# Shaping a minibinder for a PRC-barrel domain

A methionine at the very start of the target chain offers a binder two things at once: a flexible, nonpolar side chain and a backbone available for hydrogen bonding. The target is a PRC-barrel domain-containing protein from Bacillota.

Target sequence: MIRHKQLITLDLIEKESGKSIGKIEDVVYSKDGKKIEYIIVKNNNLFRNKLLIPYDKIRFLDRYQVLFLGDIDSYLNQVNIDIKNHLKLIDKVIKLENGEYLGYVKDIVINKKDGSIDGFIITEGLFEDLIKGRNYIPLLNNMRIAEEGLYLPDGFEM

Starting minibinder, 76 residues: MDFDFSEKNFDPEQQEAMKEILKLAEEIKKNKNLSEEEKLKEKIRFFRFAFSSEDEFEDDKFEDFMFDVYDKVFDD

Modelled complex:
Amino acid sequence: MIRHKQLITLDLIEKESGKSIGKIEDVVYSKDGKKIEYIIVKNNNLFRNKLLIPYDKIRFLDRYQVLFLGDIDSYLNQVNIDIKNHLKLIDKVIKLENGEYLGYVKDIVINKKDGSIDGFIITEGLFEDLIKGRNYIPLLNNMRIAEEGLYLPDGFEM
Amino acid sequence: MDFDFSEKNFDPEQQEAMKEILKLAEEIKKNKNLSEEEKLKEKIRFFRFAFSSEDEFEDDKFEDFMFDVYDKVFDD
């Protein structure tokens, strides 16, 4: 497992040369919010050149470094990809379907093997059990992910 | 379940928390026939226990330990 906020601190390394391509700056989640589809990498050589790397083209080396398994030249000529509209999950409000506030997404726990979301680290919930600060909500099949927030079914109790 | 940790890398409070996390992990693993709902409840319990007391648990090495335990308990 890795946290989203840790993942976006890692360096992307070209497999064959061992050279740094750039830092992971953000991720693009799938439309259903169940996994990472792409990582966004700030290219070391160009400030305005961001790379969109498929998650299945990376392999974790250690706590600080990720290998790129593909050919970087195939990705240097990418057309502008609309990352403006990619799903953002950090800082999303979490509610029950009835509108009861539960908290917000502080971080996301991700399975390194396939980029799937294991669950959400939340803070400032309205439940008594959440007064300790950090809490965890596993990704549930019946969660609804919308632009305005994450929704749990009204019968959900922790 | 055996985790090999160097005491030189962790302060006494972290070492005590690590012992409690390992004890919880062994408890969860004894229940080999968890339903998916029960597994989700144990994941919640694990994270609440692991994060319940702490700013010092933002240490990178402690986080690596915690996720190594989590992966071994919940990785099928």

The binder meets the target through helices 2 and 3. All structures and binding outcomes here are computational estimates, and none has been measured. Each step changes the binder and is compared with the parent sequence, the best design so far, which only a predicted gain replaces.

## Step 1

Problem: What does changing Ile44 to Met in helix 2 do?

Solution: Predicted affinity rises, and Met44 is kept. Isoleucine touches only the target's Pro138, whereas methionine also reaches Phe156 and Met158, probably because its longer, flexible side chain suits this nonpolar patch. Binder Lys43 now meets Pro138 too.

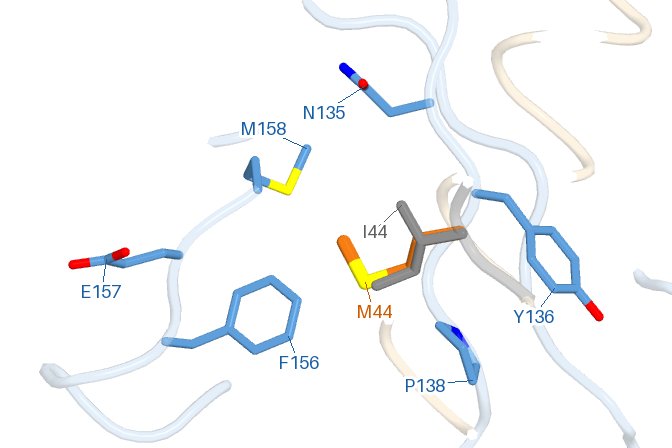
Ile44 to Met near target Pro138, Phe156 and Met158, with the old side chain gray, the new one orange and target residues blue. In every panel, a dashed line is a polar contact in that particular model; the text follows the consensus of the predictions, so the two can differ.

## Step 2

Problem: How does Phe57 to Leu, in a loop, fare?

Solution: Computed binding is about level, so Phe57 stays. Leucine gives up the ring's contacts with target Arg3 and Ile121, suggesting that they contribute little.

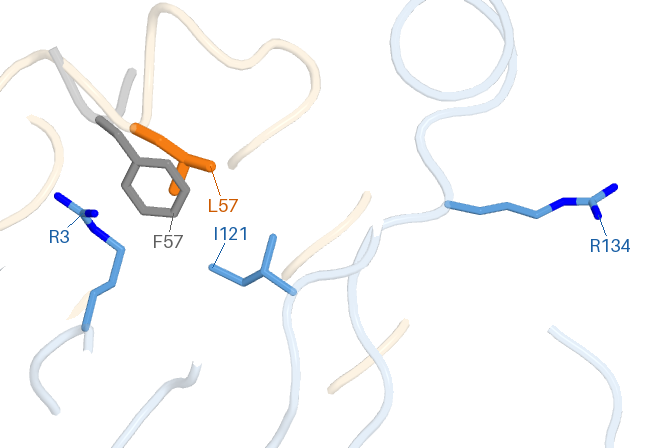
Phe57 to Leu beside target Arg3, Ile121 and Arg134.

## Step 3

Problem: What follows from Glu63 to Trp, Phe67 to Met and Tyr70 to Asp in helix 3?

Solution: Predicted affinity falls sharply, and the complex cannot be modelled reliably. In the parent sequence, Glu63 forms salt bridges with target Arg3 and Arg63, Phe67 covers target Met1, Arg3 and Val109, and Tyr70 hydrogen-bonds to target Asp118. A new aspartate might repel Asp118, but no single change can be blamed.

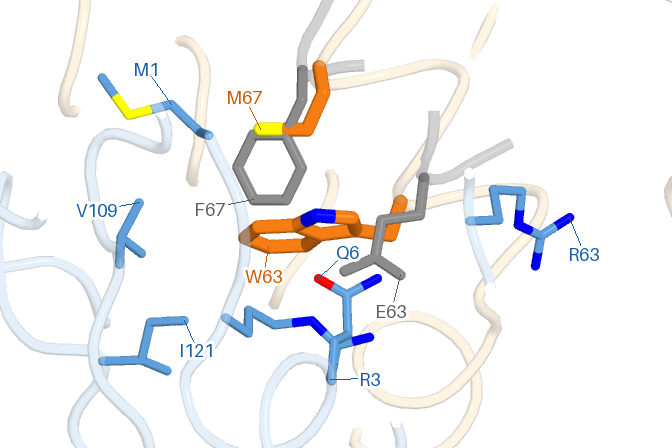
Glu63 to Trp and Phe67 to Met near target Met1, Arg3, Arg63 and Val109.

## Step 4

Problem: What about Phe47 to Met and Ser53 to Tyr in helix 2, with Asp71 to Glu in helix 3?

Solution: This is expected to be a stronger binder, and all three carry forward. Met47 keeps target Tyr136 but leaves Val109, while Tyr53 makes no lasting contact. The longer Glu71 retains a hydrogen bond to the backbone of target Met1 and adds packing there. Binder Glu54 and Asp55 gain salt bridges to target Arg134 as binder Phe57 disengages. The credit cannot be divided.

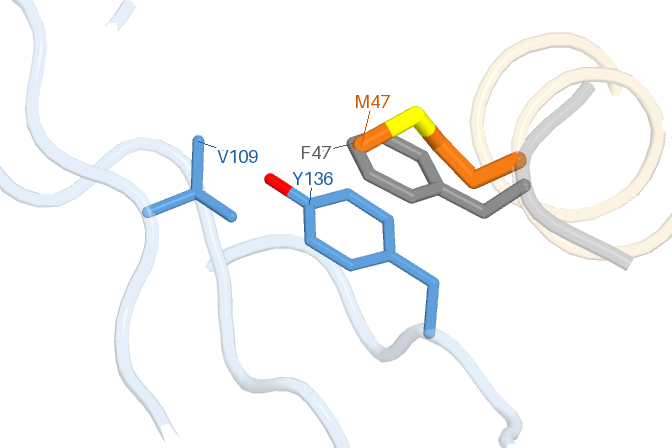
Phe47 to Met beside target Val109 and Tyr136.

## Step 5

Problem: What comes of Leu40 to Val in helix 2 and Asp75 to Tyr in the tail?

Solution: Computed binding goes up, and both join the parent sequence. The smaller Val40 still rests on target Pro138 and Leu140. Asp75 only grazes target Asn111 and Lys113, whereas tyrosine lies against Met1 and Asp118 and hydrogen-bonds to the latter. That is a plausible source of the gain, though neither change is tested alone.

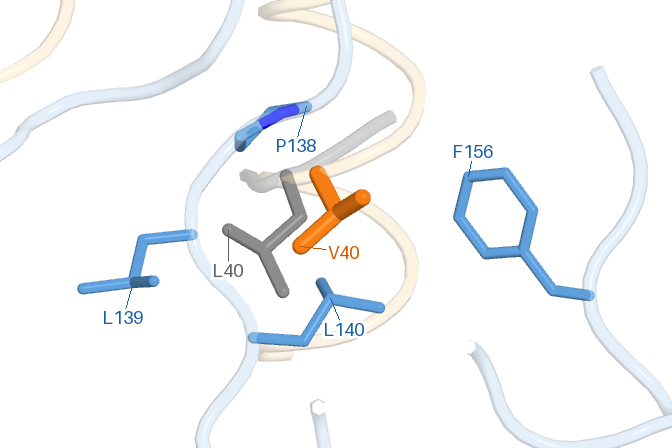
Leu40 to Val near target Pro138 and Leu140.

## Step 6

Problem: How do Met44 to Leu, Met47 to Leu and, in helix 3, Asp60 to Gln fare?

Solution: They bring a large predicted loss, with no dependable placement of the binder. The parent's methionines cover target Tyr136, Pro138, Phe156 and Met158, while Asp60 engages target Arg63. Branched leucines may fit less well, or the lost charge may matter.

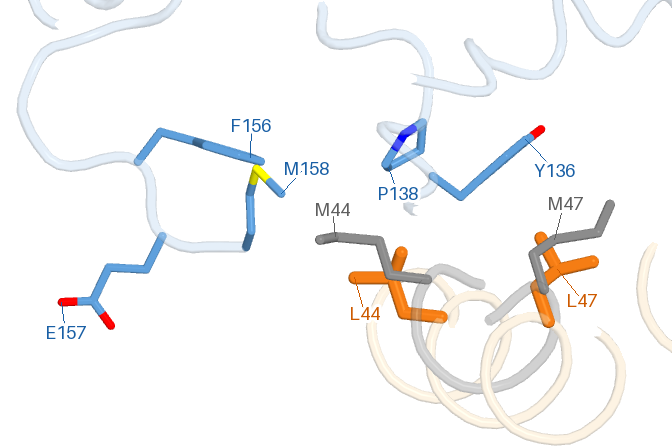
Met44 to Leu and Met47 to Leu near target Tyr136, Pro138, Phe156 and Met158.

## Step 7

Problem: What happens with Asp2 to Lys, Asp60 to Pro and Lys72 to Gln?

Solution: Predicted affinity hardly moves. Binder positions 2 and 72 make no regular contact with the target. Proline still touches target Arg63 but loses the backbone hydrogen bond, which therefore seems dispensable.

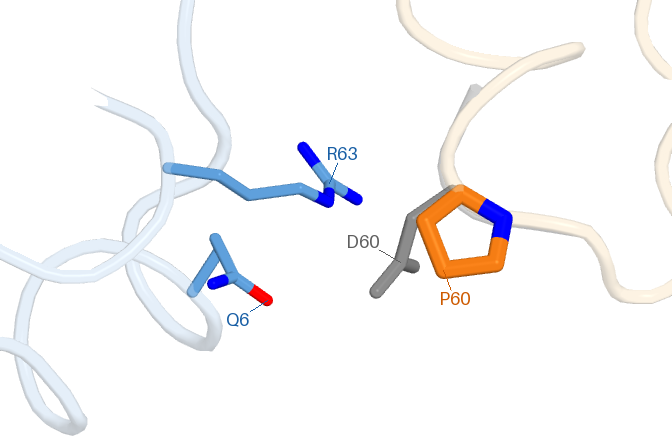
Asp60 to Pro beside target Gln6 and Arg63.

## Step 8

Problem: What does Phe67 to Leu do in helix 3?

Solution: Computed binding stays much the same. Leucine keeps target Met1 but loses Arg3 and Val109, and binder Asp60 loses its backbone hydrogen bond. A smaller nonpolar side chain appears sufficient here.

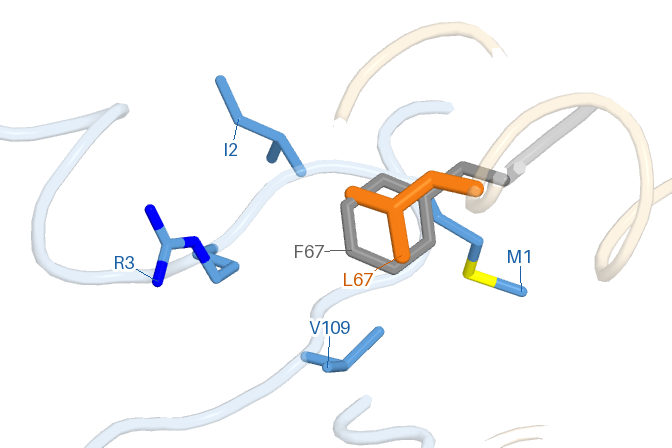
Phe67 to Leu near target Met1, Arg3 and Val109.

## Step 9

Problem: How does Arg48 to Asn in helix 2 turn out?

Solution: There is no clear predicted gain or loss. A hydrogen bond to target Asn135 gives way to one with the backbone of Tyr136, so one polar link may stand in for another. Contacts lost elsewhere include binder Asp55's salt bridge to target Arg134.

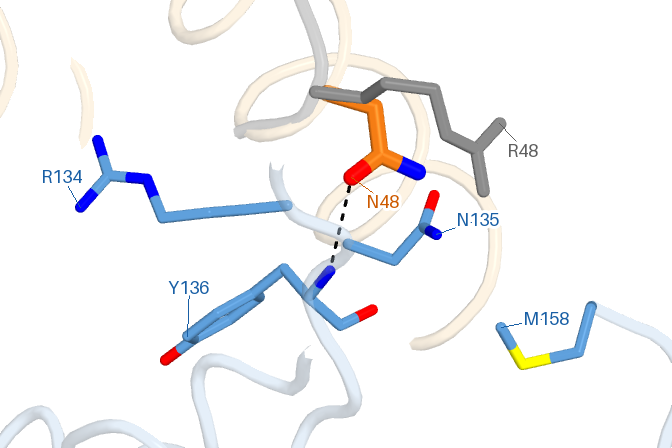
Arg48 to Asn beside target Arg134, Asn135 and Tyr136.

## Step 10

Problem: What is the effect of Lys61 to Gln in helix 3?

Solution: Predicted affinity holds steady. Lysine only brushes target Arg63, and glutamine makes no lasting contact. Binder Phe51 and Asp55 let go of target Tyr136 and Arg134, respectively, at no evident cost.

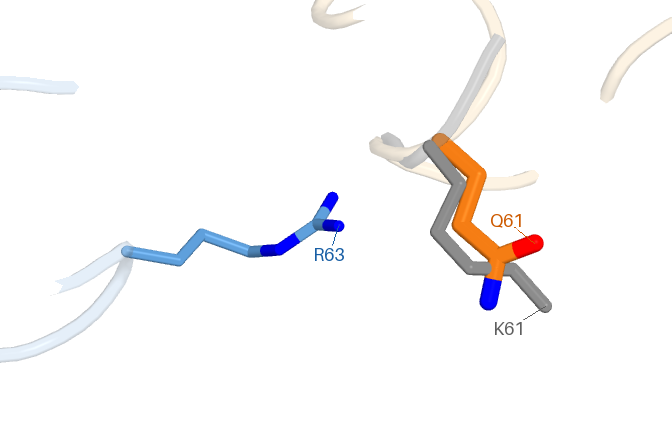
Lys61 to Gln near target Arg63.

## Step 11

Problem: What results from Lys43 to Ala, Asp64 to Ala and Tyr70 to Gln?

Solution: The design is predicted to bind far more weakly, and its position on the target is uncertain. The alanines remove the charges that pair with target Asp118 and Arg63, and glutamine lacks the ring that lies against Met1 and Asp118. Stripping two partners from Asp118 at once may be especially costly.

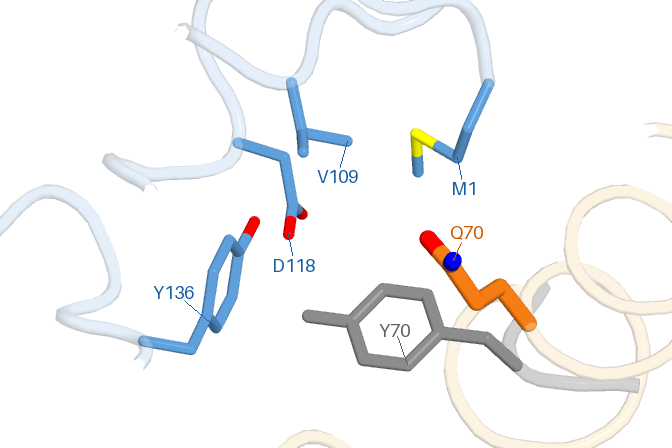
Tyr70 to Gln, laid onto the earlier design's pose, near target Met1 and Asp118.

## Step 12

Problem: What if Arg48 to Asn comes with Asp59 to Ser in helix 3?

Solution: Computed binding is essentially unchanged. Asn48 again trades target Asn135 for the backbone of Tyr136, and neither side chain at binder position 59 holds the target.

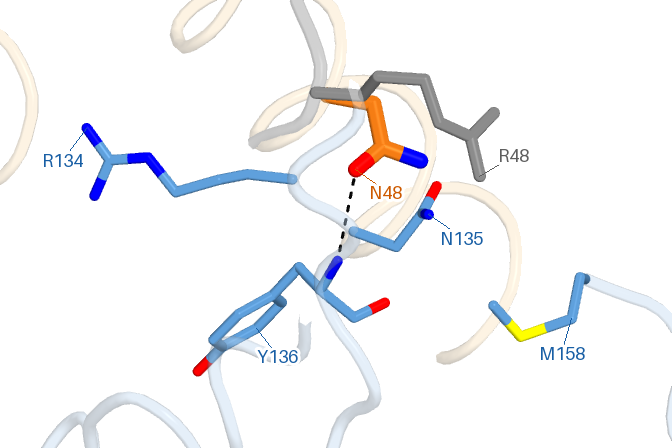
Arg48 to Asn near target Asn135 and Tyr136.

## Step 13

Problem: How do Arg48 to Leu, Phe51 to Tyr and Tyr70 to Glu turn out?

Solution: Computed binding goes down steeply, leaving no trustworthy model of the new contacts. Leucine's side chain cannot hydrogen-bond to target Asn135, and tyrosine adds a hydroxyl where the parent's Phe51 meets target Ile121, Arg134 and Tyr136. Glutamate could put like charges together at target Asp118. Any of these may contribute.

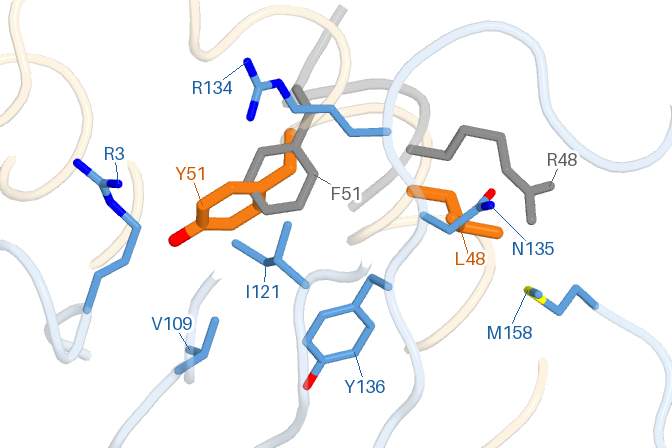
Phe51 to Tyr and Arg48 to Leu near target Ile121, Arg134, Asn135 and Tyr136.

## Step 14

Problem: What do Met44 to Ile, Glu54 to Gln and Glu58 to Gly do?

Solution: Predicted affinity is about the same. Ile44 touches target Pro138 and Phe156 but not Met158, neutral Gln54 loses the salt bridge to target Arg134, and loop position 58 stays out of contact. Given step 1, the contacts do not explain why no loss appears.

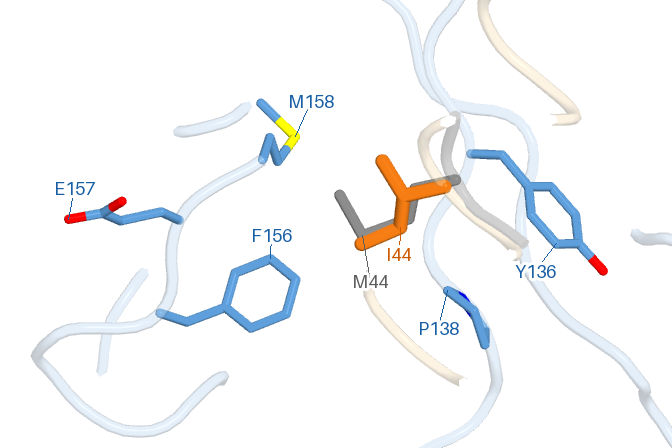
Met44 to Ile beside target Pro138, Phe156 and Met158.

## Step 15

Problem: What follows from Lys43 to His, Phe51 to Asn and Phe67 to Tyr?

Solution: This is expected to be a much weaker binder, with no reliable bound structure. Histidine is shorter than lysine and mostly neutral, making it a poorer partner for target Asp118. The other changes bring polar groups toward target Ile121 and Val109, where burying them may be costly. These effects cannot be separated.

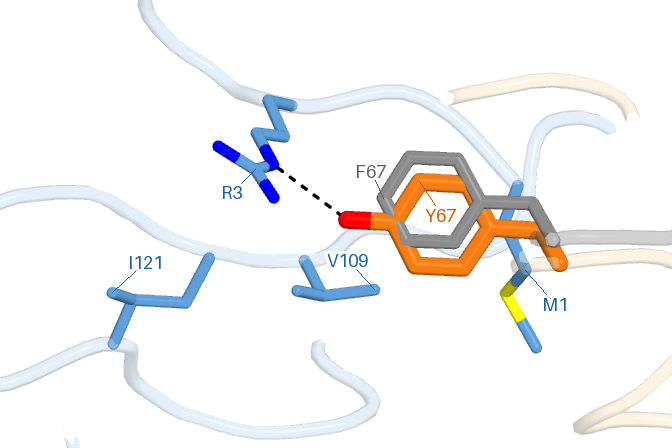
Phe67 to Tyr near target Met1, Arg3, Val109 and Ile121.

## Step 16

Problem: What happens with Phe51 to Leu, Asp59 to Ser and Glu63 to Asp?

Solution: The design is predicted to bind more tightly, and all three are kept. Leu51 retains only target Ile121, Ser59 makes no steady contact, and Asp63 preserves the salt bridge to target Arg3. Binder Glu54 gains its own bridge to Arg3, perhaps because the smaller side chains leave room, and binder Phe67 reaches target Ile2. The gain comes despite the loss of binder Lys43's bridge to target Asp118.

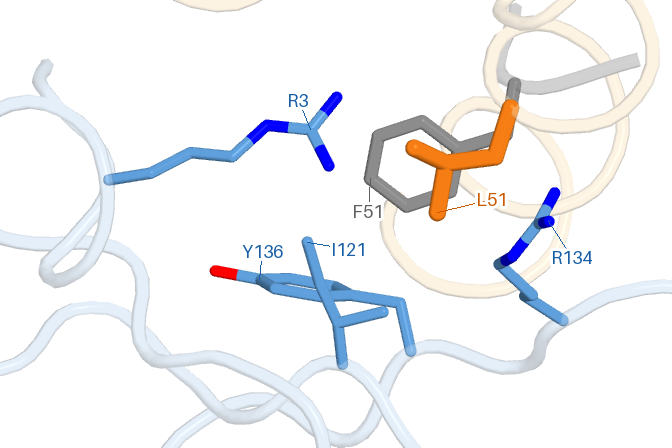
Phe51 to Leu near target Arg3, Ile121, Arg134 and Tyr136.

## Step 17

Problem: How does Glu16 to Val in helix 1 fare alongside Phe67 to Leu?

Solution: Computed binding barely shifts. Position 16 does not engage the target, and Leu67 matches the ring's contacts with target Met1, Ile2, Arg3 and Val109. New links from binder Asp63 and Asp64 to target Lys5 and Gln6 bring no net benefit.

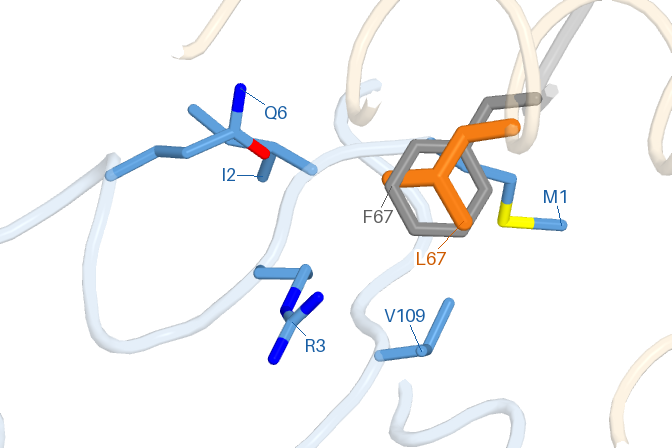
Phe67 to Leu beside target Met1, Ile2, Arg3 and Val109.

## Step 18

Problem: What does Arg48 to Asn do in the current parent sequence?

Solution: Predicted affinity remains similar. Asparagine leans on target Asn135 and moves the hydrogen bond to the backbone of Tyr136, while binder Asp60 loses a salt bridge to target Arg63.

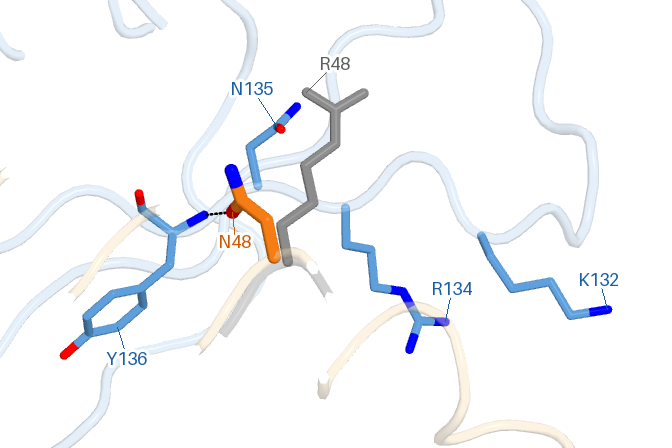
Arg48 to Asn near target Arg134, Asn135 and Tyr136.

## Step 19

Problem: What comes of Asn31 to Gln and Lys32 to Pro in a loop, with Phe67 to Leu?

Solution: The design is expected to bind about as well as the parent sequence. The loop residues make no lasting target contact, and leucine again covers the same four target residues. The links to target Lys5 and Gln6 reappear, perhaps offset by binder Asp60 leaving target Arg63.

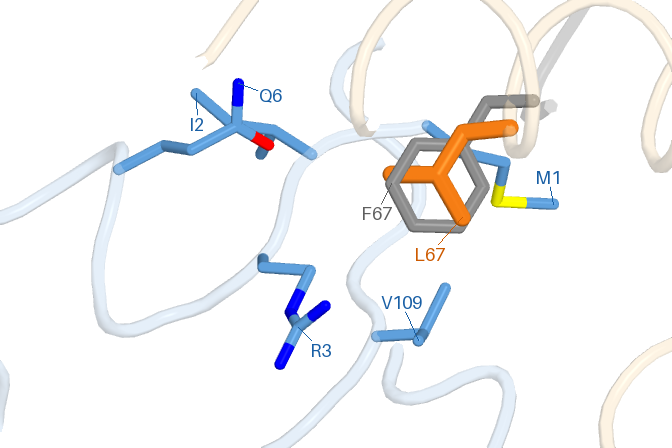
Phe67 to Leu near target Met1, Ile2, Arg3 and Val109.

## What this target wants

The best design comes from step 16 and also carries the changes of steps 1, 4 and 5. It is predicted to bind far more tightly than the starting design, with a confidently modelled interface.

Final sequence: MDFDFSEKNFDPEQQEAMKEILKLAEEIKKNKNLSEEEKVKEKMRFMRFALSYEDEFESDKFDDFMFDVYEKVFYD

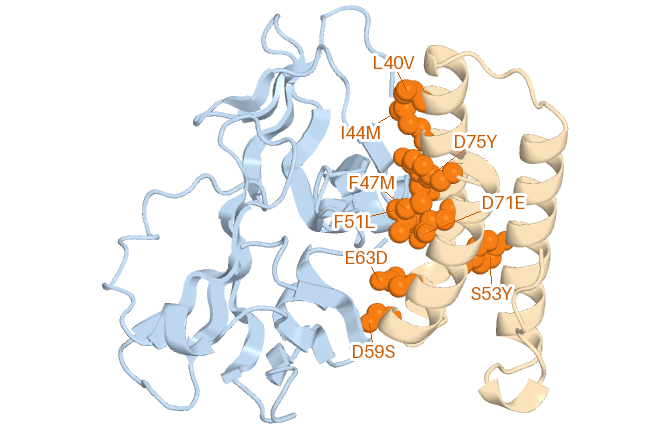
The final complex, with the target pale blue, the binder pale orange and side chains that differ from the start as orange spheres.

Along helix 2, the predictions favor nonpolar side chains: Val40 on target Pro138 and Leu140, Met44 reaching target Pro138, Phe156 and Met158, Met47 on target Tyr136, and Leu51 on target Ile121. Position 48 accepts either arginine or asparagine as a hydrogen-bond partner.

Around target Met1, they favor phenylalanine or leucine at binder position 67, glutamate at 71, and tyrosines at 70 and 75 that both pack and hydrogen-bond to target Asp118. Acidic residues at binder positions 54, 55, 60, 63 and 64 complement target Arg3, Arg63 and Arg134, although individual salt bridges appear expendable.

The predictions argue against combinations that replace Tyr70 with an acid or amide, add polarity at 51 and 67, replace Lys43, or put leucine at both 44 and 47. Each of these warnings comes from several changes made together, so none is pinned to a single residue.